Client: The target is an (S)-ureidoglycine aminohydrolase cupin domain-containing protein from a Gammaproteobacteria bacterium: MHSKSRLTIVFLCAGLLSPTIADNQNLKTVLPAKISKDDSTGMIFHREDMTATTHSDGHQTEDVTTMLSSDGKFSSGMYRSGKTRLEISRPYGVNEFMYFLSGSITLTSSDGSVMTVHAGEAVTIPKEWTGIFDTDGYEKIWVIHSSDE

The starting antibody Fv, numbered sequentially along each chain, is: VH: DVQLQESGPSLVKPSQTLSLTCSVTGDSSRLNSLSWIRKFPGNRLEYMGFVTYDGYTYYNPSLKSRISITRDTSKNQYYLDLNSVTTEDTATYYCANLSNGYWGQGTLVTVSA VL: DIVLTQSPATLSVTPGNSVSLSCRASQSISNYLHWYQQKSHESPRLLIKYANQLESGIPSRFSGSGSGTDFTLSINSVETEDFGMYFCQQKWGLPRTFGGGTKLEIK

Computed backbone of the complex, before any changes:
């Protein structure tokens, strides 16, 4: 049985990327996956498996998954986004660590608290989070943990 | 440098499965993925899909469920299977890494009764 | 799929003259556009990556320009070995797509 597609769950763009459940049959224990210095400069987005999207509001994103665990619940990669504003009215659905290489984001949580995360800073968004994600553009290293269902 | 070489049958009958191998030699540690592309008579090029070193795949929707791309990392080989072929699948088939500009020499596969 | 439209379909030129080949994308692809040359019975040869980056070993008479939707390959002082097919290829969206090609032929 063969995998037909790469599955990536990224919730910070376009309202919802419809998560596609991983069906890659090679989800065994994997070797360490490095994000090199060259990758961190943006060269990673030149990879064959980079996925670009033009979203309904016109902003563009580039997505590279560098590691997907054998059980499909842990992944990491890099992501680049243009200007967008997303209202997250349902729980985020995954726990996501983000380290910003460029740009910034502003998070307005449902309790009204506001946080801005700049390049060189990190934030972790819990799966229960709701709020507003606002940005003029950014580039990040990300790590996603997906709970069992 | 890296060299890519396609191998497999040059003639396949309709309704059969076309099976090709791409052998990678040289410093293959730099390849994160391998793509298959075909060129039809009349010079139209079609991207068929890729497989990454760790086994993730993408297939062109135009090929629907007919295509399978796999690899054997111990042999440094990548494989293309295309099921239920018709004469419209007659083409020169290439394996390639488009990011680095590496292409095999290509192999003509004719689908004929 | 992102459609790439190349023009002209055929371009006749006397060696020594300069030419420009056009590739237009059906949506913005940023600078994710590559140019290939393919001569009869040969594999495609990468000339220009990311719109304007000359690939190692390609003569400097080749250059590329453009971004977004409109891209140009220029050949300054065409040489006899330059005749053949030229394709653009986008690396923005999946599936990757190719233009229909421009045939460069001797006038």
């Amino acid at each position: 049985m063969h995998s037909k597609s790469r599955l990536t769950i990224v919730f910070l763009c376009a309202g919802l990327l419809s998560p596609t459940i991983a069906d890659n049959q090679n989800l065994k224990t994997v070797l360490p996956a490095k994000i090199s210095k060259d990758d961190s400069t943006g060269m990673i987005f030149h990879r064959e498996d980079m996925t670009a999207t033009t979203h309904s509001d016109g902003h563009q994103t580039e997505d590279v998954t560098t590691m997907l665990s054998s059980d499909g619940k842990f992944s990491s990669g890099m992501y680049r986004s243009g200007k967008t504003r997303l209202e997250i009215s349902r729980p985020y659905g995954v726990n996501e660590f983000m380290y910003f290489l460029s740009g910034s984001i502003t998070l307005t949580s449902s309790d009204g608290s506001v946080m801005t995360v700049h390049a060189g800073e990190a934030v972790t968004i819990p799966k229960e989070w709701t709020g507003i994600f606002d940005t003029d553009g950014y580039e990040k290293i990300w790590v996603i943990h997906s709970s069992d269902e | 440098d890296v060299q890519l070489q396609e191998s497999g049958p040059s003639l396949v009958k309709p309704s059969q499965t076309l099976s090709l191998t791409c052998s990678v030699t040289g410093d293959s540690s730099r390849l994160n993925s391998l793509s298959w592309i075909r060129k039809f008579p009349g010079n139209r090029l079609e991207y068929m899909g890729f497989v990454t070193y760790d086994g993730y795949t993408y297939y062109n929707p135009s090929l629907k469920s007919r295509i399978s791309i796999t690899r054997d990392t111990s042999k440094n080989q990548y494989y293309l299977d295309l099921n239920s072929v018709t004469t419209e699948d007659t083409a020169t088939y290439y394996c390639a890494n488009l990011s680095n500009g590496y292409w095999g020499q290509g192999t003509l596969v004719t689908v004929s009764a | 799929d992102i459609v790439l439209t190349q023009s002209p379909a055929t371009l006749s030129v006397t060696p020594g003259n300069s030419v420009s080949l056009s590739c237009r994308a059906s949506q913005s692809i940023s600078n994710y556009l590559h140019w290939y040359q393919q001569k009869s019975h040969e594999s495609p040869r990468l000339l220009i990556k990311y719109a304007n980056q000359l690939e190692s070993g390609i003569p400097s008479r080749f250059s590329g320009s453009g971004s977004g939707t409109d891209f140009t390959l220029s050949i300054n002082s065409v040489e006899t070995e330059d005749f053949g097919m030229y394709f653009c290829q986008q690396k923005w969206g999946l599936p990757r797509t190719f233009g229909g090609g421009t045939k460069l032929e001797i006038k």

Consultant: Every structure and outcome here is computed, and none comes from a binding measurement.

Client: Does predicted affinity go up or down with heavy-chain serine in place of Asn32, tryptophan in place of Tyr56 and tyrosine in place of Leu98, plus light-chain aspartate in place of Tyr32?

Consultant: Down. In the parent sequence, our best so far, light-chain Tyr32 hydrogen-bonds to target Glu62, which aspartate might repel. Heavy-chain Leu98 rests against target Glu48, where tyrosine may fit poorly. The mutant has no reliable pose, so these are inferences.

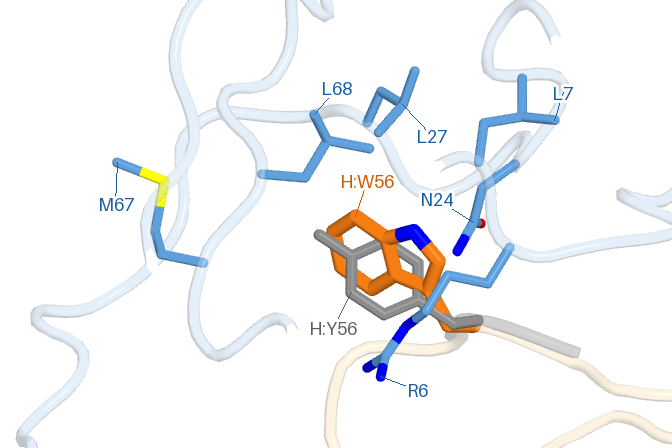
Heavy-chain tryptophan (orange) in place of Tyr56 (gray), overlaid on the parent pose near target Arg6 and Asn24 (blue). Dashes in these pictures mark polar contacts in a single prediction; a bond that most other predictions lack is treated as absent in the text.

Client: Do heavy-chain serine in place of Tyr56 and phenylalanine in place of Tyr58, with light-chain phenylalanine in place of Tyr32, improve binding, or are they a liability?

Consultant: A large predicted liability. No dependable pose emerges, but light-chain Phe32 lacks the hydroxyl that bonds to target Glu62, and serine probably forfeits Tyr56's packing against target Arg6 and Asn24.

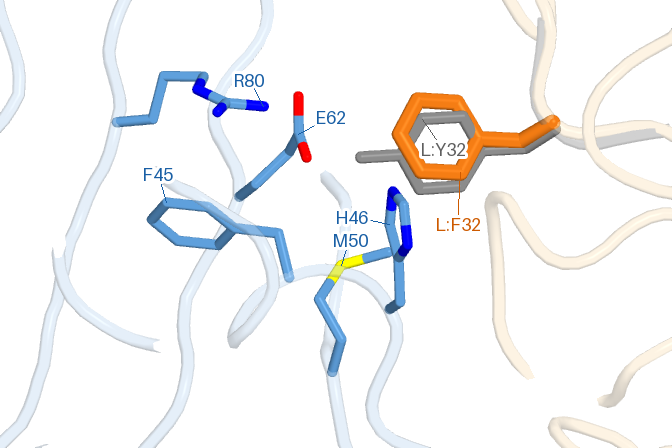
Light-chain phenylalanine in place of Tyr32, overlaid near target Met50 and Glu62.

Client: If we swap in heavy-chain arginine in place of Thr52, leucine in place of Asp54, aspartate in place of Tyr58 and asparagine in place of Leu98, does the binder hold on differently?

Consultant: Yes, it is predicted to lose hold. Thr52 and Leu98 lie against target Asp49 and Glu48, respectively. Arginine suits that acidity but may be too bulky; its placement is uncertain.

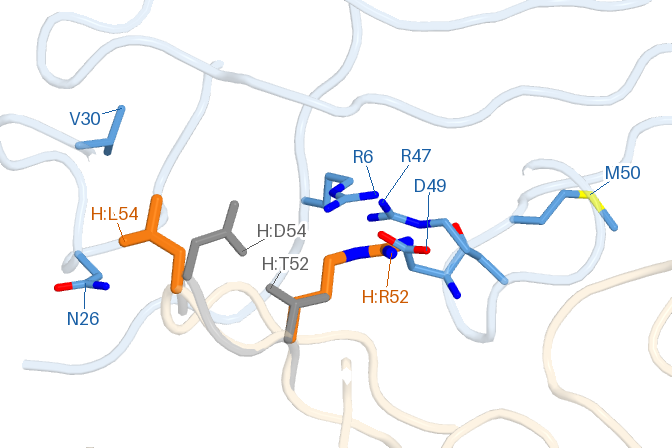
Heavy-chain leucine in place of Asp54 and arginine in place of Thr52, overlaid near target Asn26 and Asp49.

Client: I'd welcome your opinion on whether heavy-chain asparagine in place of Tyr56, with light-chain arginine in place of Lys91 and phenylalanine in place of Trp92, pushes affinity up or down.

Consultant: Far down, as modelled. Lys91 hydrogen-bonds to the target backbone at His46 and Arg47. Arginine keeps the charge but may miss that geometry, though no trustworthy pose identifies a culprit.

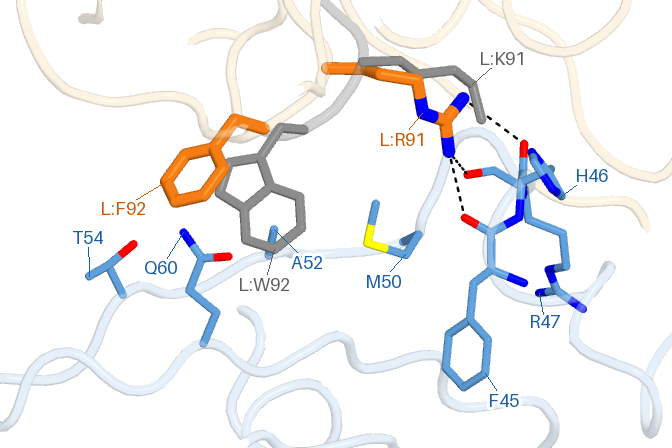
Light-chain phenylalanine in place of Trp92 and arginine in place of Lys91, near target His46, Arg47 and Ala52.

Client: Do light-chain glutamine in place of Ser28, phenylalanine in place of Tyr50 and serine in place of Leu94 help or hinder?

Consultant: They greatly hinder predicted binding. Ser28 and Leu94 only graze the target, whereas Tyr50 hydrogen-bonds to its backbone at His46. I suspect the missing hydroxyl, although the mutant's contacts are unresolved.

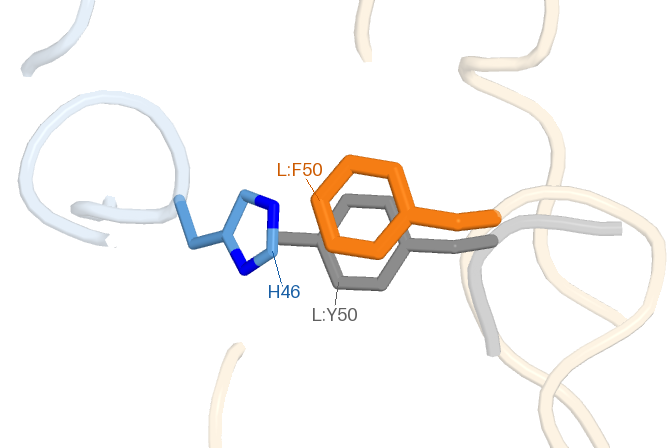
Light-chain phenylalanine in place of Tyr50, overlaid near target His46.

Client: Does heavy-chain arginine in place of Tyr56 change the hold?

Consultant: Yes, it is predicted to hold better, and becomes the parent sequence. The pose shifts: where tyrosine meets target Arg6 and Asn24, arginine forms a salt bridge with Asp49, bonds to Thr65's backbone and lies against Thr65 and Leu68. These gains apparently outweigh the like charge of nearby target Arg47.

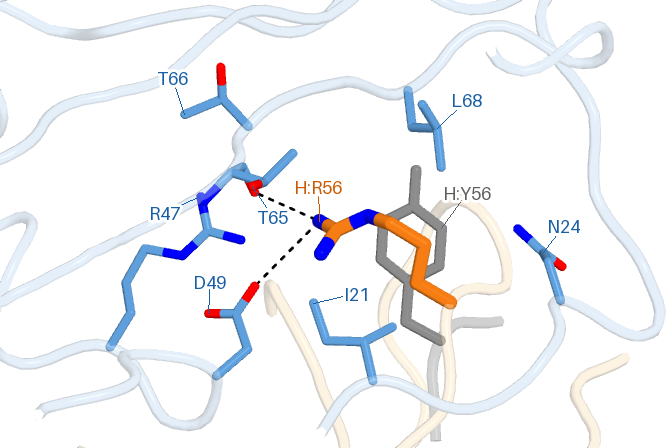
Heavy-chain arginine in place of Tyr56, near target Arg47, Asp49, Thr65 and Leu68.

Client: Which way does affinity move with heavy-chain leucine in place of Phe50 and asparagine in place of Arg56, plus light-chain phenylalanine in place of Trp92?

Consultant: Sharply down, in the prediction. Phe50 and Arg56 both contact target Asp49, while Trp92 covers target Ala52, Gln60 and Glu62. Shrinking all three may remove too much support from this parent sequence; no pose is convincing.

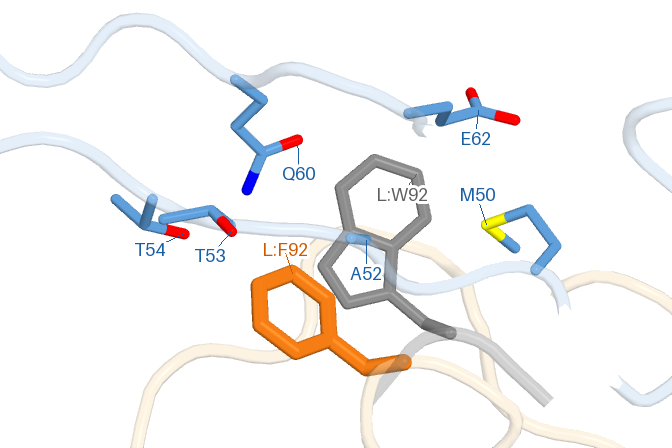
Light-chain phenylalanine in place of Trp92, near target Ala52, Gln60 and Glu62.

Client: Are heavy-chain proline in place of Thr57, and light-chain asparagine in place of Tyr32 and glycine in place of Trp92, an improvement or a liability?

Consultant: A severe liability for modelled binding. Two aromatic rings bordering target Glu62 disappear, and proline may distort its loop. Either could explain why the mutant finds no clear pose.

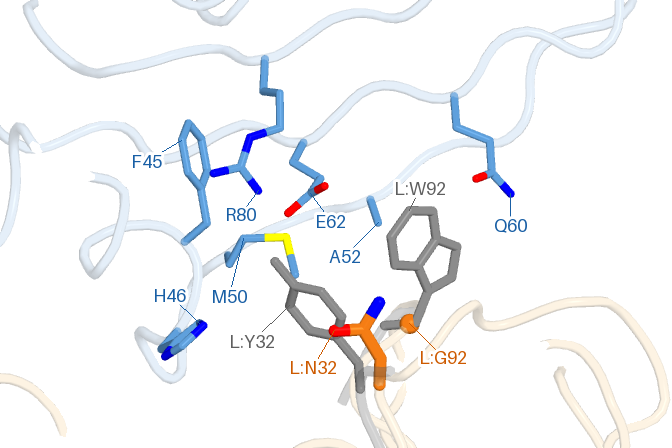
Light-chain asparagine in place of Tyr32 and glycine in place of Trp92, overlaid near target Met50, Ala52 and Glu62.

Client: Is the grip different with heavy-chain glycine in place of Asn32 and aspartate in place of Arg56, plus light-chain tyrosine in place of Trp92?

Consultant: Yes, the predicted grip is far weaker. New contacts are uncertain, but aspartate could turn the salt bridge with target Asp49 into repulsion, and glycine removes the side chain touching target Arg47.

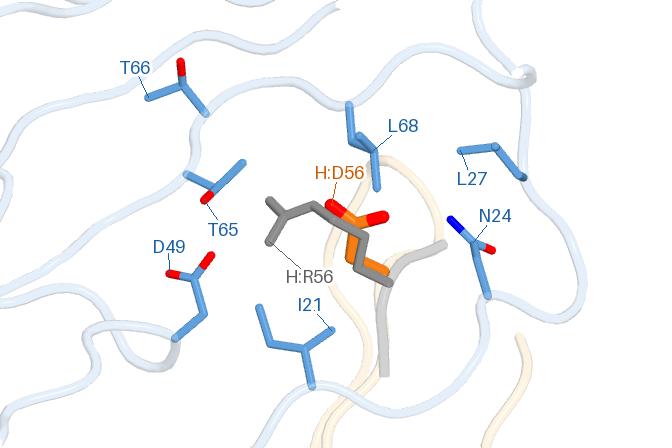
Heavy-chain aspartate in place of Arg56, overlaid near target Asp49 and Thr65.

Client: Do those same three mutations, plus heavy-chain serine in place of Leu98, raise or lower affinity?

Consultant: They lower computed affinity greatly against the parent sequence. The possible charge conflict remains, and serine offers less surface to target Glu48. Again the pose is unsettled.

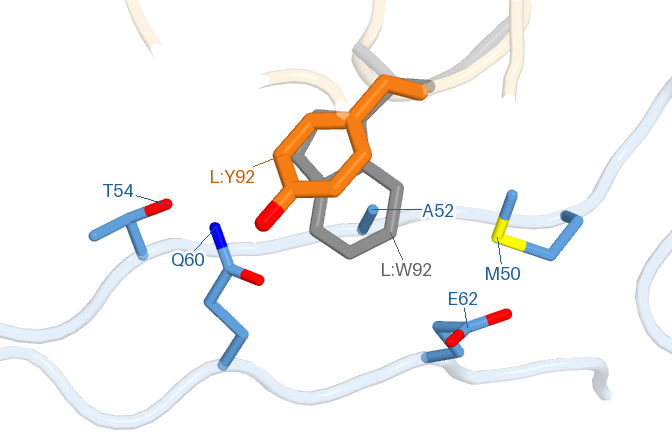
Light-chain tyrosine in place of Trp92, overlaid near target Ala52 and Gln60.

Client: Does binding benefit or suffer from heavy-chain alanine in place of Ser33, leucine in place of Phe50 and asparagine in place of Asp54, with light-chain phenylalanine in place of Trp92?

Consultant: Predicted binding benefits, and all four carry forward. Ala33 still touches target Glu48, and Leu50 now reaches it as well as Asp49. Asn54 bonds to the target backbone at Thr66, perhaps because its amide can donate a hydrogen bond. Phe92 keeps the backbone bond with target Ala52, trading contact with Glu62 for Thr53. Heavy-chain Arg56 loses both its salt bridge and its proximity to target Arg47. No single mutation can take the credit.

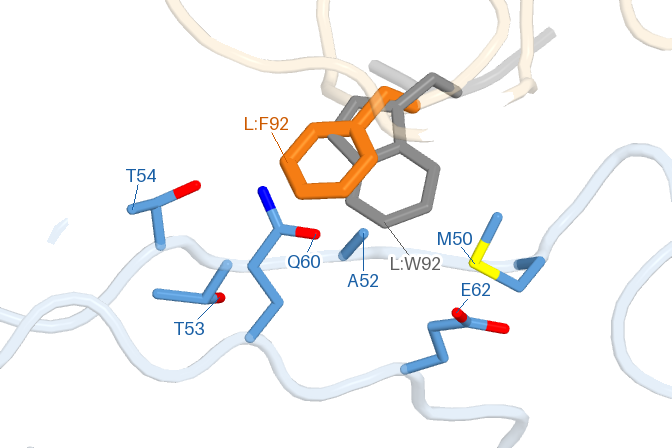
Light-chain phenylalanine in place of Trp92, near target Ala52, Thr53 and Gln60.

Client: Does the binder hold differently with heavy-chain asparagine in place of Ser99, plus light-chain arginine in place of Tyr50 and asparagine in place of Arg96?

Consultant: Yes, its modelled hold is much poorer. Ser99 and Arg96 together hydrogen-bond to the target backbone at His46, Glu48 and Met50. Changing their reach plausibly breaks that network, though no firm pose confirms it.

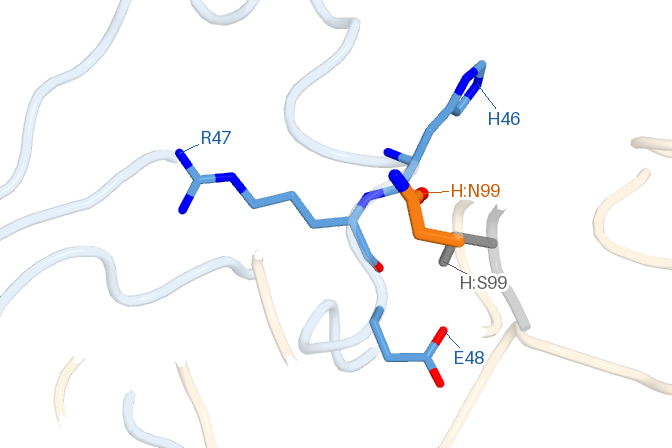
Heavy-chain asparagine in place of Ser99, overlaid near target His46 and Glu48.

Client: Does affinity rise or fall with heavy-chain tyrosine in place of Leu50, tyrosine in place of Arg56 and histidine in place of Thr57, plus light-chain phenylalanine in place of Arg96?

Consultant: It is predicted to fall steeply. Phenylalanine cannot reproduce Arg96's bonds to the target backbone, and heavy-chain Tyr50 might crowd target Glu48 and Asp49. The mutant's arrangement stays unclear.

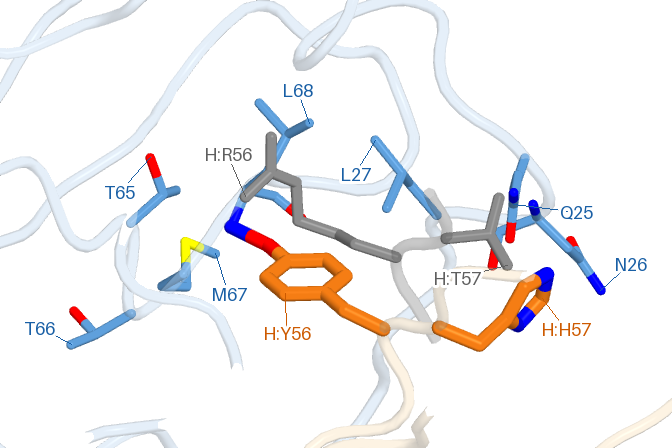
Heavy-chain tyrosine in place of Arg56 and histidine in place of Thr57, near target Thr65 and Leu68.

Client: Are heavy-chain lysine in place of Arg30, asparagine in place of Arg56 and glycine in place of Ala96 an asset or a liability?

Consultant: An asset for predicted binding, so they join the parent sequence. Asn56 gives up arginine's packing against target Leu17 and Thr65 but keeps Leu68, adding a bond to its backbone. Heavy-chain Tyr53 and Asn54 gain bonds to the target backbone at Lys34 and Leu31, suggesting the loop settles closer. Heavy-chain positions 30 and 96 make little or no contact before or after, leaving their contribution unexplained.

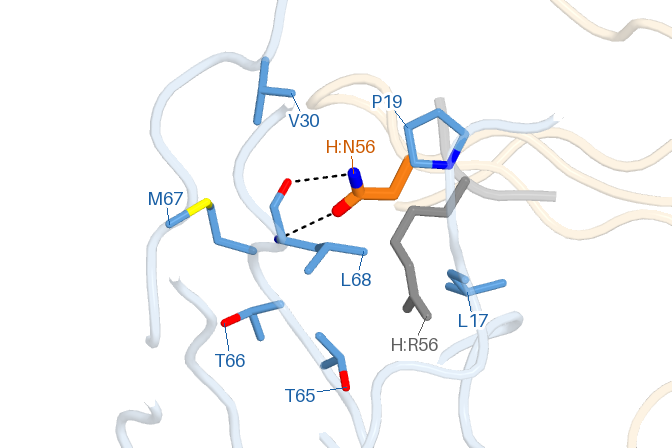
Heavy-chain asparagine in place of Arg56, near target Leu17, Thr65 and Leu68.

Client: Does the hold change with heavy-chain glycine in place of Asn32, aspartate in place of Asn56 and threonine in place of Leu98, plus light-chain arginine in place of Lys91?

Consultant: Yes, it is expected to loosen greatly. Without a credible pose, I can only suggest that aspartate loses the bond to target Leu68, while arginine disturbs those to target His46 and Arg47.

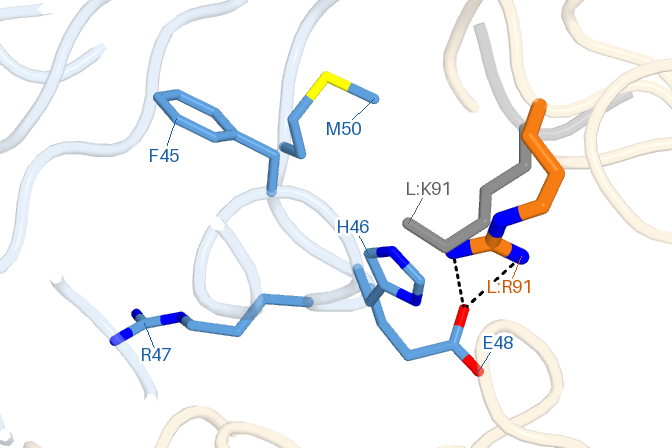
Light-chain arginine in place of Lys91, near target His46 and Arg47.

Client: Is affinity pushed up or down by heavy-chain aspartate in place of Asn56 and serine in place of Leu98, with light-chain glycine in place of Phe92?

Consultant: Far down, by prediction. Glycine removes the ring against target Ala52 and Thr53, and aspartate lacks asparagine's side-chain donor. Both may contribute, but the pose is indeterminate.

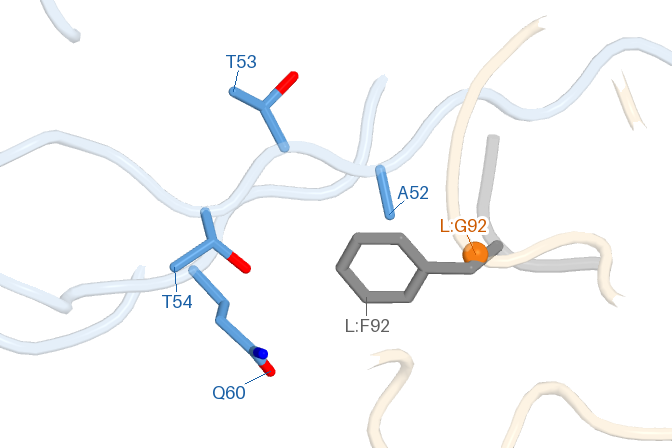
Light-chain glycine in place of Phe92, overlaid near target Ala52 and Thr53.

Client: Do heavy-chain glutamine in place of Leu50, aspartate in place of Gly96 and tyrosine in place of Ser99, with light-chain asparagine in place of Phe92, help or hurt?

Consultant: They badly hurt modelled binding. Aspartate may repel target Glu48, and tyrosine probably cannot fit where Ser99 bonds to it. No reliable complex emerges.

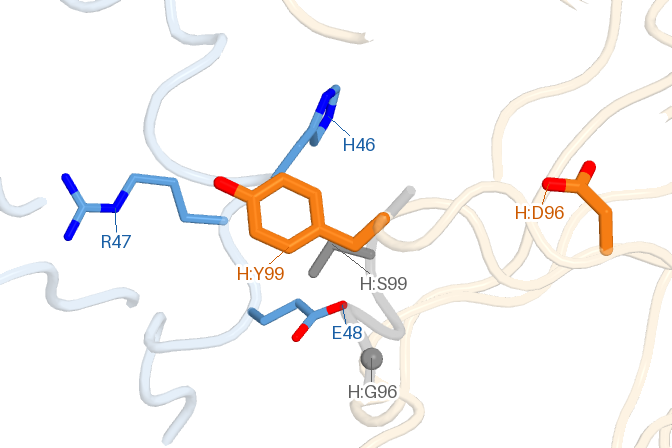
Heavy-chain tyrosine in place of Ser99 and aspartate in place of Gly96, near target His46, Arg47 and Glu48.

Client: Which design comes out best?

Consultant: The one with heavy-chain Lys30, Ala33, Leu50, Asn54, Asn56 and Gly96 and light-chain Phe92, predicted to bind far better than the start: VH: DVQLQESGPSLVKPSQTLSLTCSVTGDSSKLNALSWIRKFPGNRLEYMGLVTYNGNTYYNPSLKSRISITRDTSKNQYYLDLNSVTTEDTATYYCGNLSNGYWGQGTLVTVSA VL: DIVLTQSPATLSVTPGNSVSLSCRASQSISNYLHWYQQKSHESPRLLIKYANQLESGIPSRFSGSGSGTDFTLSINSVETEDFGMYFCQQKFGLPRTFGGGTKLEIK

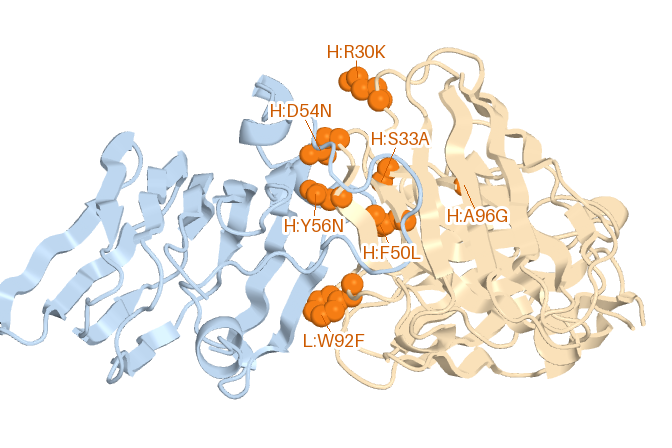
The final complex, target pale blue and binder pale orange, with mutated side chains as orange spheres.

Client: What does this target want from a binder?

Consultant: The predictions favor hydrogen bonds to its His46–Met50 stretch, from small heavy-chain Ser35 and Ser99, the heavy-chain Leu98 backbone, and long, positive light-chain Lys91 and Arg96. They favor light-chain aromatics alongside: Tyr32 bonding to target Glu62, Tyr50 to target His46, and Phe92 covering target Ala52. On the heavy chain, they favor compact, nonpolar Ala33 and Leu50 against target Glu48, and neutral amides at 54 and 56 for the target backbone at Thr66 and Leu68.

They disfavor combinations with aspartate at heavy-chain 56, larger residues at heavy-chain 99, no ring at light-chain 92, or replacements for those light-chain tyrosines and basic residues. These lessons come mostly from grouped mutations, and context matters: heavy-chain Leu50 and Asn56 with light-chain Phe92 fare badly in an earlier parent sequence, yet all belong to the best predicted binder.